A phenylalanine on an exposed strand, with an arginine two residues along, marks the site this nanobody addresses on the U6 snRNA-associated Sm-like protein LSm3 from Pleosporineae. All the structures and outcomes here are computed predictions of the interface, not measurements.

Target sequence: MDEKEETNEPLDLVRLCIDEIVIVKLRGDRELKGRLHAYDSHCNLVLGDVEETIFVADEEEEDLEPRVRTVKKQSEMLFVRGDSVVLIAPAEGASQ

Starting nanobody: EVQLVESGGGLVQPGGSLRLSCAASGFTFSSYIMAWYRQAPGKGRELVAGILDSGLTGYADSVKGRFTISRDNAKNTLYLQMNSLRPEDTAVYYCAASSDDFSGRLSYSHWGQGTLVTVSS

A model of the two together, with the target as the first chain:
Amino acid sequence: MDEKEETNEPLDLVRLCIDEIVIVKLRGDRELKGRLHAYDSHCNLVLGDVEETIFVADEEEEDLEPRVRTVKKQSEMLFVRGDSVVLIAPAEGASQ
Amino acid sequence: EVQLVESGGGLVQPGGSLRLSCAASGFTFSSYIMAWYRQAPGKGRELVAGILDSGLTGYADSVKGRFTISRDNAKNTLYLQMNSLRPEDTAVYYCAASSDDFSGRLSYSHWGQGTLVTVSS
């Protein structure tokens, strides 16, 4: 039995992504894209050059077509609590 | 009720050092994300450094290697050690706190009154 890659653990993935662009999905229909500057054992993150995407349900209740639209915000740096993180992925091939 | 009080600012020559302190009260300091911002004359506030409740830190590129943020949760105090100061570091420095879960963003932050740092020959 070799040490099968523990790459499915969030810390293993995050370690590989230091100084790379990542997509971070957060609780509450929010998504961050930014450069991973630092992390710790609780999946707390420091991201740089961050684009935040907020997925908002269509407020046009008169419209029968439900839509999700996005709001984008830019930040030079964000500090992210690990308990808010749902998923961390490399930006390549995960772009949306 | 919430108070953040900065101190330690002053006039210093280029290349010098200062240590800023921020005394906090009126909230559970150890559970807050803390940060230092600065505002130079004629400019907006910019993030200098932040520190999560876990102790994880982040720095603006302009201060990396020269400034060190730290916190002492037993004393409810946030610090900024500033070394190798440059004239462009001249600004009012503000302590900020956030308990907001907006992805660690400092929304709804509490702010101090500021302490002036002047780096000039």

That phenylalanine is target Phe79, and the binder's Leu47 and Leu52 rest against it. In the binder's CDR2, Asp53 forms a salt bridge with target Arg81, Ser54 hydrogen-bonds to target Asp40 and Asn44, and Leu56 lies across the neighbouring strands. CDR3 reaches toward target Arg30 and Leu78.

## Mutant 1: G50Y, G104V, R105Q

After G50Y, G104V and R105Q, the binder is predicted to show a large loss in affinity relative to the start, our first running best. Both glycines sit at the edge of target Phe79, while binder Arg105 pairs with target Glu52. The mutant cannot be placed with confidence, so either crowding at the glycines or the lost charge could be responsible.

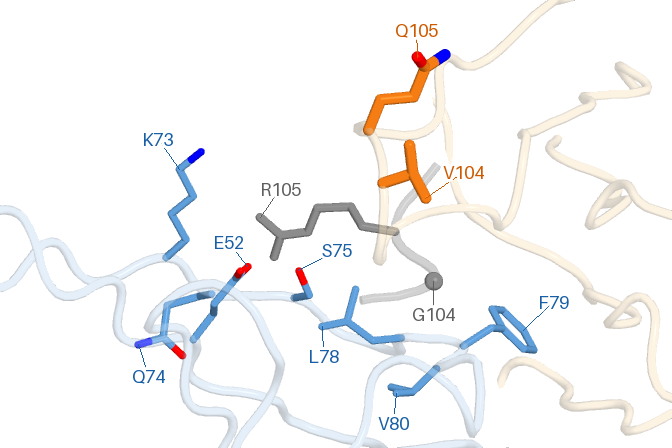
R105Q and G104V laid onto the earlier pose near target Glu52, Leu78 and Phe79, with old side chains gray, new ones orange and target residues blue. Only one of the repeated predictions is pictured each time, with dashes for its possible hydrogen bonds; a bond that most other predictions lack is treated as absent in the text.

## Mutant 2: L56F

With L56F, binding is expected to decrease sharply. Binder Leu56 nestles against target Ala38, Tyr39, Asn44, Leu45 and Val46, and no reliable pose emerges with phenylalanine. Both side chains are hydrophobic, so the ring's size and flatness are the likely trouble.

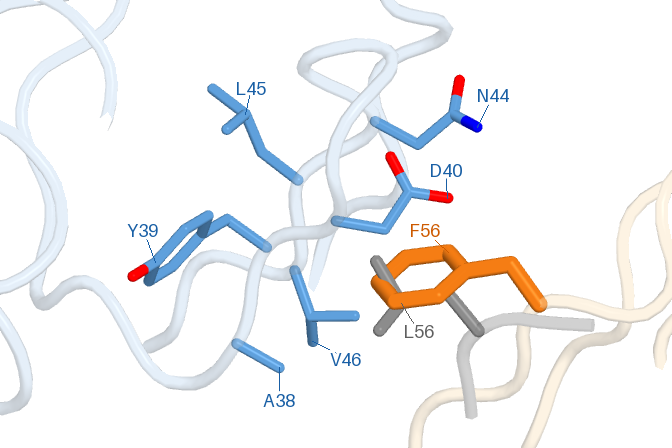
L56F beside target Ala38, Tyr39, Asn44 and Val46.

## Mutant 3: I33L, S54F

Our model estimates that I33L with S54F diminishes binding. Binder Ile33 leans on target Arg81, and Ser54 hydrogen-bonds to target Asp40 and Asn44. The new contacts are uncertain. Phenylalanine has no hydroxyl to offer that polar pair, though the change at 33 may contribute too.

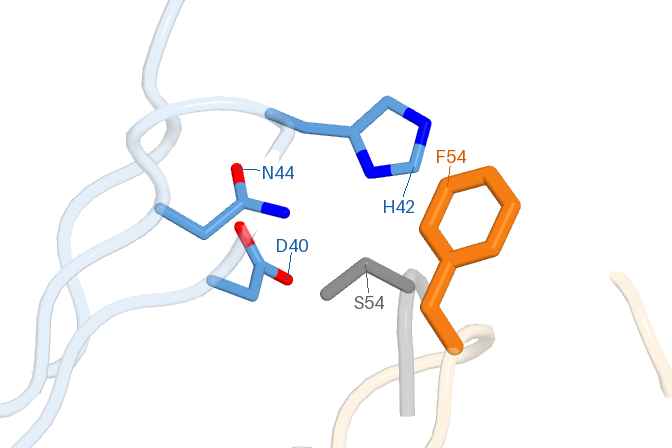
S54F beside target Asp40, His42 and Asn44.

## Mutant 4: G50F

The binder carrying G50F is predicted to underperform the running best by a wide margin. Binder Gly50 just grazes target Phe79, and this mutation alone leaves the complex without a dependable pose. I infer that there is no room for a ring where the two surfaces meet.

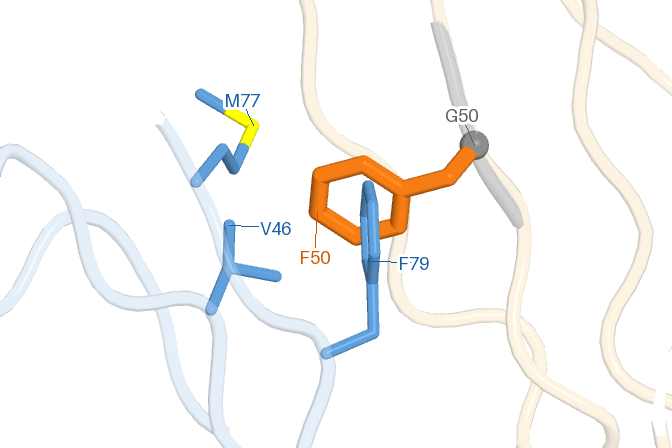
G50F laid onto the earlier pose, with target Val46, Met77 and Phe79.

## Mutant 5: S103Y

S103Y in the binder is likely on par with the running best, and is not kept. The serine only brushes the target, whereas tyrosine lies against target Leu26, Arg30, Glu52 and Val80. There seems to be room here, but the added contact brings no predicted gain.

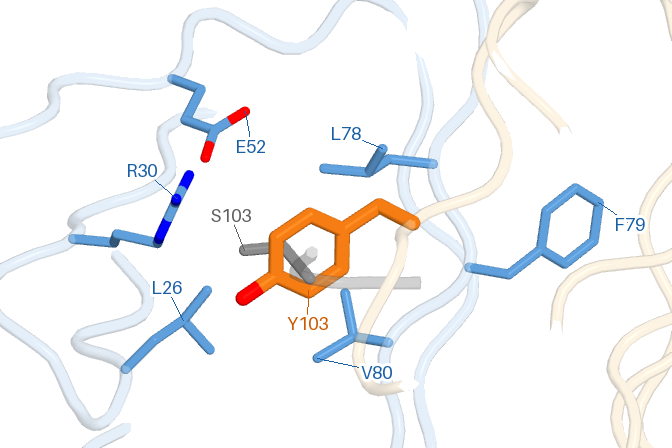
S103Y with the old binder laid onto the new pose, near target Leu26, Arg30, Glu52 and Val80.

## Mutant 6: G50F, T57L, S103M

After G50F, T57L and S103M, predicted affinity falls far below the running best. All three original residues make only glancing contacts, each including target Phe79, and the mutant has no trustworthy placement. G50F does comparable damage alone, so we learn little about the other two.

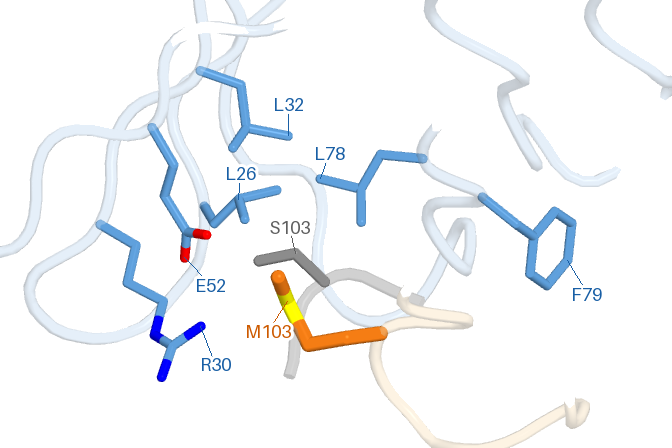
S103M near target Leu26, Arg30, Leu78 and Phe79.

## Mutant 7: G50L, S103W

Once G50L and S103W are introduced, binding is expected to drop steeply. Two small residues bordering target Phe79 become bulky, and the pose is unresolved. Since binder position 103 accepts tyrosine, I suspect the leucine at 50, although tryptophan is not cleared.

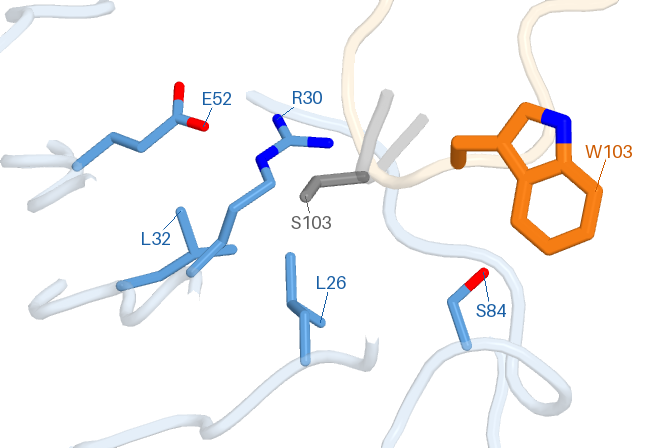
S103W near target Leu26, Arg30, Leu32, Glu52 and Ser84.

## Mutant 8: G50N, R105Y

Our model estimates that G50N with R105Y greatly diminishes binding. Binder Arg105 pairs with target Glu52 and hydrogen-bonds to Ser75, but also sits near the target's positive Arg30 and Lys73. No convincing complex is found. Even asparagine may be too large at 50, though this pair cannot separate that from losing the arginine.

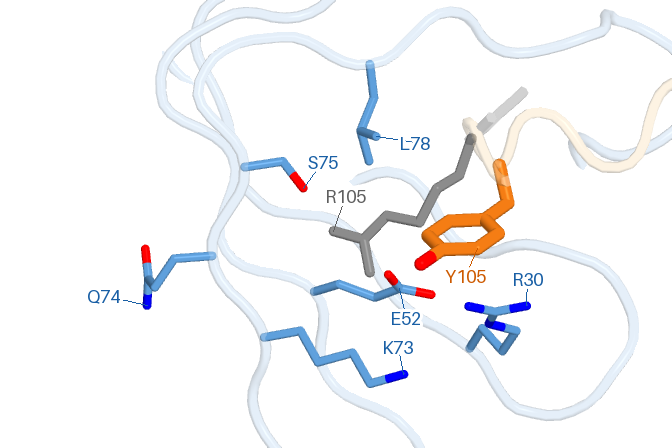
R105Y laid onto the earlier pose, near target Arg30, Glu52, Lys73 and Ser75.

## Mutant 9: L56T, G58A

Carrying L56T and G58A, the binder is predicted to fall well short of the running best. Threonine is shorter and more polar than the leucine covering target Ala38 and Val46, and alanine adds a methyl where binder Gly58 skims target Val46, Met77 and Phe79. With no settled pose, either could be the cause.

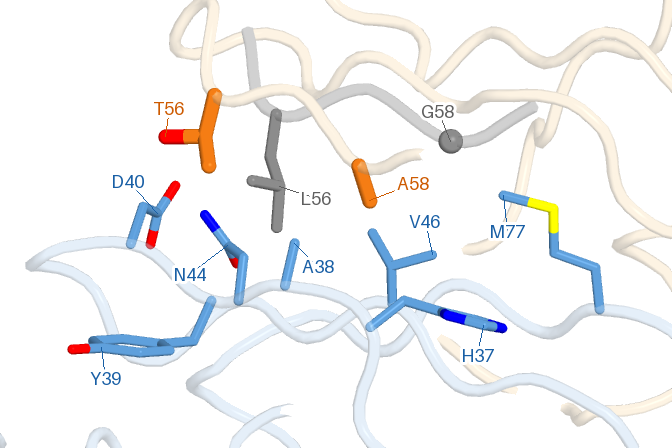
L56T and G58A near target Ala38, Asn44, Val46 and Met77.

## Mutant 10: I33D, F102V

I33D with F102V makes a likely better binder in the prediction, and becomes the running best. Binder Asp33 forms a salt bridge with target Arg81, which isoleucine merely lay against, while Val102 gives up phenylalanine's contact with target Arg30 and finds no consistent partner. Binder Leu106 also meets Arg81, and Ser31 loses its backbone hydrogen bond to it. The salt bridge is a tempting explanation, but the two mutations arrive together.

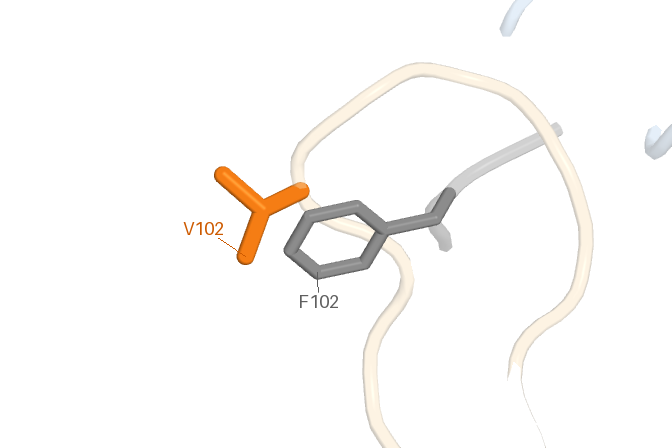
F102V with the old binder laid onto the new pose and no target residue close enough to draw.

## Mutant 11: L56N

After L56N, the binder shows a large computed loss in affinity. The leucine spans target Ala38 to Asp40 and Asn44 to Val46, whereas the asparagine mutant cannot be reliably positioned. An amide of roughly similar shape does not substitute, suggesting that this patch needs hydrophobicity as well as fit.

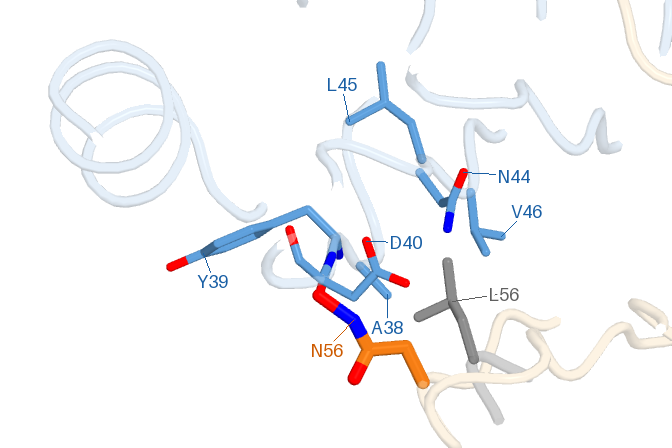
L56N beside target Ala38, Tyr39, Asn44 and Val46.

## Mutant 12: D33I

With D33I, binding is expected to increase, and this mutant becomes the running best. The pose shifts, and the restored isoleucine trades the salt bridge for packing against target Phe79 and Arg81. Binder Ser31 and Ser54 regain hydrogen bonds to target Arg81 and Asn44 respectively, and binder Asp101 pairs with target Arg30, while binder Leu106 loses its packing.

Only F102V now separates this design from the start. The earlier gain therefore appears to belong to the valine, despite its lack of steady contacts in mutant 10.

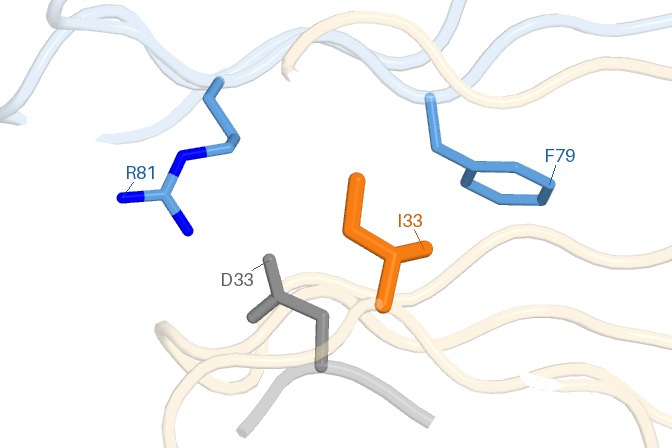
D33I beside target Phe79 and Arg81.

## Mutant 13: L52V

Our model estimates that L52V weakens binding. Binder Leu52 touches target Asn44, Phe79, Val80 and Arg81, while valine keeps only Asn44 and Phe79. The shorter side chain probably lacks the reach to cover this stretch.

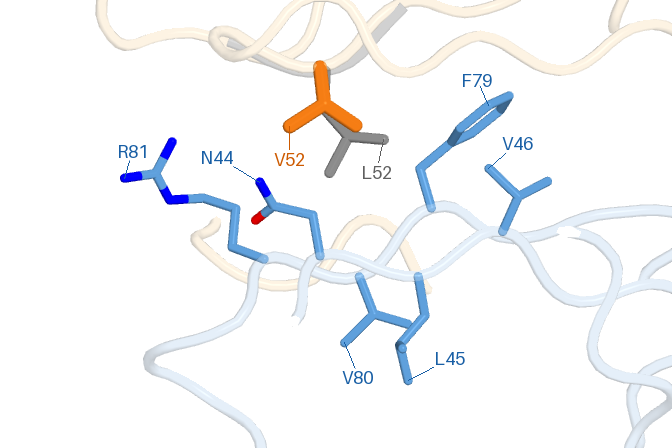
L52V among target Asn44, Phe79, Val80 and Arg81.

## Mutant 14: R105Y

The binder carrying R105Y is predicted to match the running best, which stays in place. In this pose binder Arg105 only grazes target Ser75, and tyrosine makes no lasting contact. The salt bridge from binder Asp101 to target Arg30 also disappears at no evident cost. This points toward G50N as the problem in mutant 8, though the background differs.

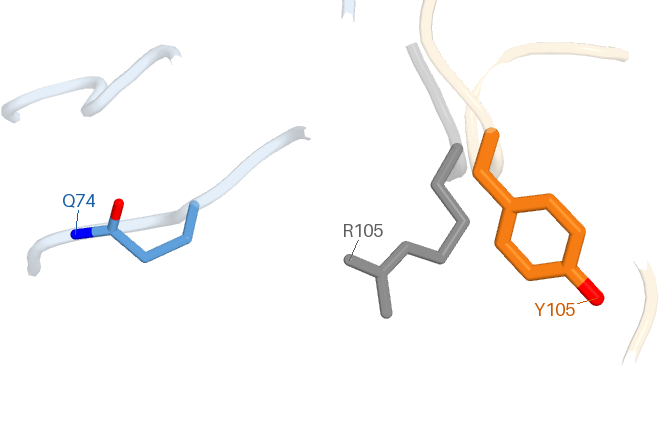
R105Y near target Gln74.

## Mutant 15: I33T, R105N, Y108E

I33T, R105N and Y108E together give a predicted better binder, and all three are carried forward. Binder Asn105 settles against target Leu78, where the arginine had little contact. Thr33 touches target Phe79 and Arg81 more lightly than isoleucine, and Glu108 loses tyrosine's faint contact with Phe79.

Meanwhile binder Asp101 loses interactions with target Arg30, Arg81 and Ser84, and binder Glu46 approaches the like-charged target Glu76. Apart from the Leu78 packing, the contacts do little to explain the gain, and no single mutation can claim it.

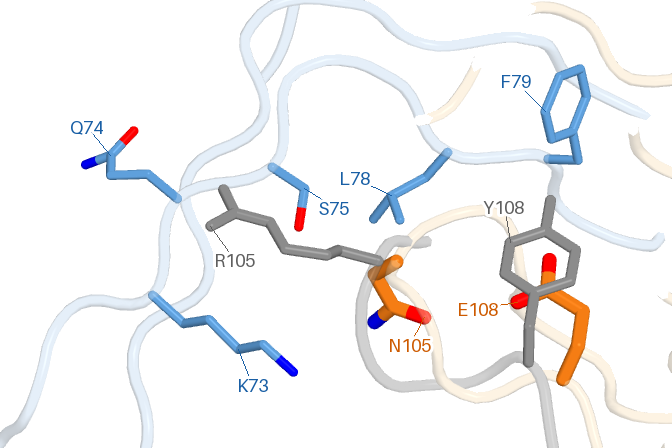
R105N and Y108E with target Lys73, Ser75, Leu78 and Phe79.

## Mutant 16: L52N, T57M, Y59V

After L52N, T57M and Y59V, modelled affinity is far lower. Binder Asn52 scarcely reaches target Asn44 and Phe79, where leucine fitted closely, while positions 57 and 59 remain marginal. Binder Ser31, Leu47 and Asn105 also lose their respective contacts with target Arg81, Phe79 and Leu78. L52N is my main suspect for this general loosening, though it is not isolated.

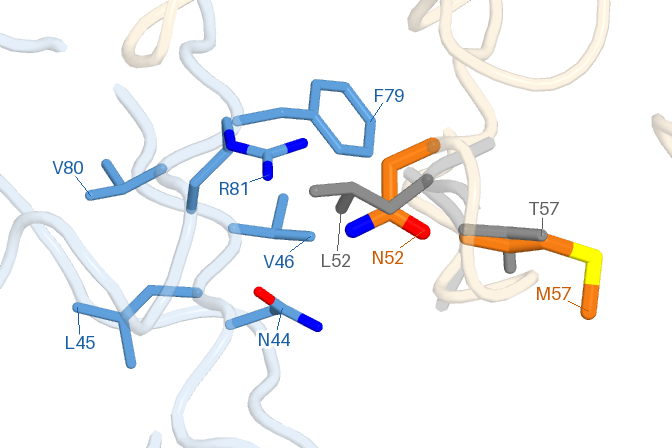
L52N and T57M near target Asn44, Val46, Phe79 and Arg81.

## Mutant 17: G50I, L52I

Once G50I and L52I are in place, binding is expected to decrease severely. Both positions face target Phe79, the glycine lightly and the leucine closely, and the mutant yields no credible pose. Bulk at 50 fits the earlier pattern, although the altered branching at 52 may also hurt.

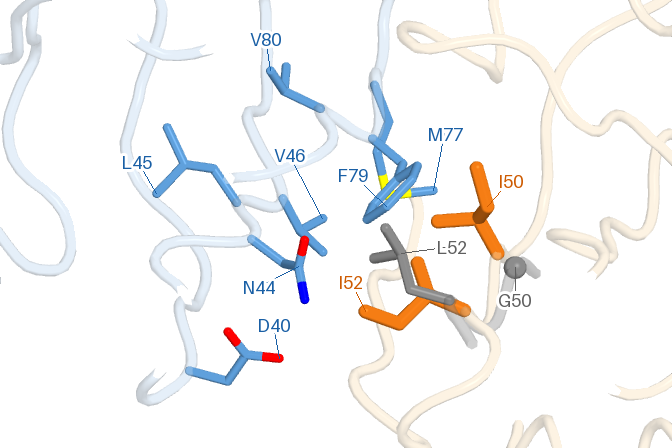
G50I and L52I near target Asn44, Val46, Met77 and Phe79.

## Mutant 18: G58A, S103E

Our model estimates that G58A with S103E strongly diminishes binding. In the running best, binder Ser103 makes a backbone-to-backbone hydrogen bond with target Phe79, and Gly58 lies lightly against target Val46, Met77 and Phe79. The mutant's placement is uncertain. Glutamate might disturb that pairing by bringing charge onto a largely hydrophobic surface, or the alanine might crowd its neighbours.

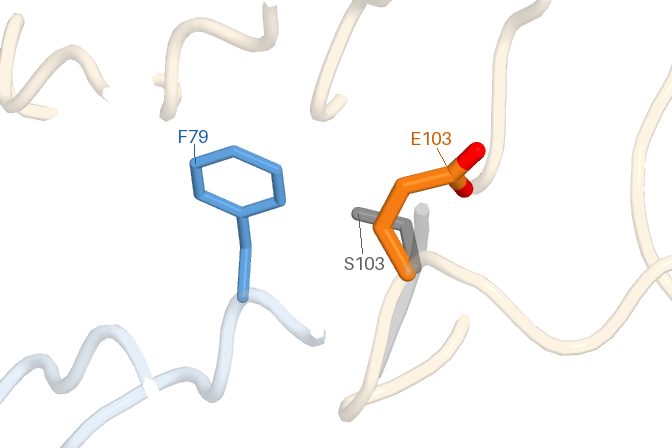
S103E beside target Phe79.

## The overall best

Mutant 15 is the best of the series, differing from the start by I33T, F102V, R105N and Y108E. It is predicted to bind far better than the start, with moderate confidence in the modelled interface.

Final sequence: EVQLVESGGGLVQPGGSLRLSCAASGFTFSSYTMAWYRQAPGKGRELVAGILDSGLTGYADSVKGRFTISRDNAKNTLYLQMNSLRPEDTAVYYCAASSDDVSGNLSESHWGQGTLVTVSS

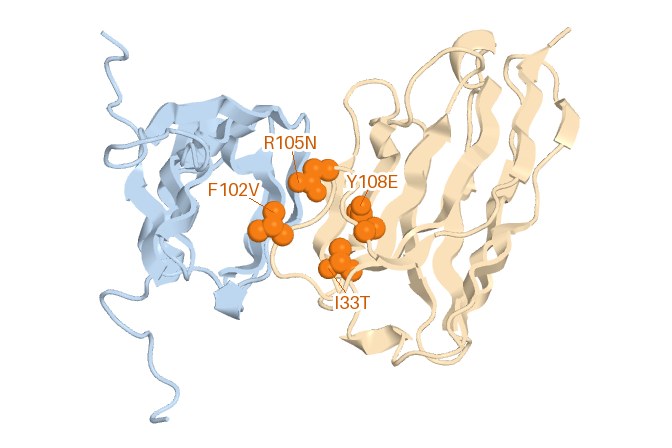
The final complex, with the target pale blue, the binder pale orange and side chains that differ from the start as orange spheres.

## What this target wants

The predictions favor a closely fitted leucine surface: binder Leu47 on target Met77 and Phe79, Leu52 across target Asn44, Phe79 and Arg81, and Leu56 on the patch around target Ala38 and Val46. Polar partners border it, with binder Asp53 and a backbone hydrogen bond from Ser31 holding target Arg81, and the small Ser54 serving target Asp40 and Asn44.

In CDR3, the favored arrangement pairs the backbones of binder Asp101 and Ser103 with those of target Arg81 and Phe79. Valine is preferred to phenylalanine at binder position 102, ending up against target Arg30, Leu78 and Val80, with binder Asn105 also on Leu78.

The predictions argue against an aromatic or polar residue at binder position 56, or a shorter one at 52. They favor keeping Gly50, where every replacement accompanies a large loss, although only phenylalanine is tested alone. Gly58 looks worth keeping on weaker evidence. Extra contact is not enough in itself: a ring at 103 leaves predicted binding level, and a salt-bridging aspartate at 33 does less well than isoleucine.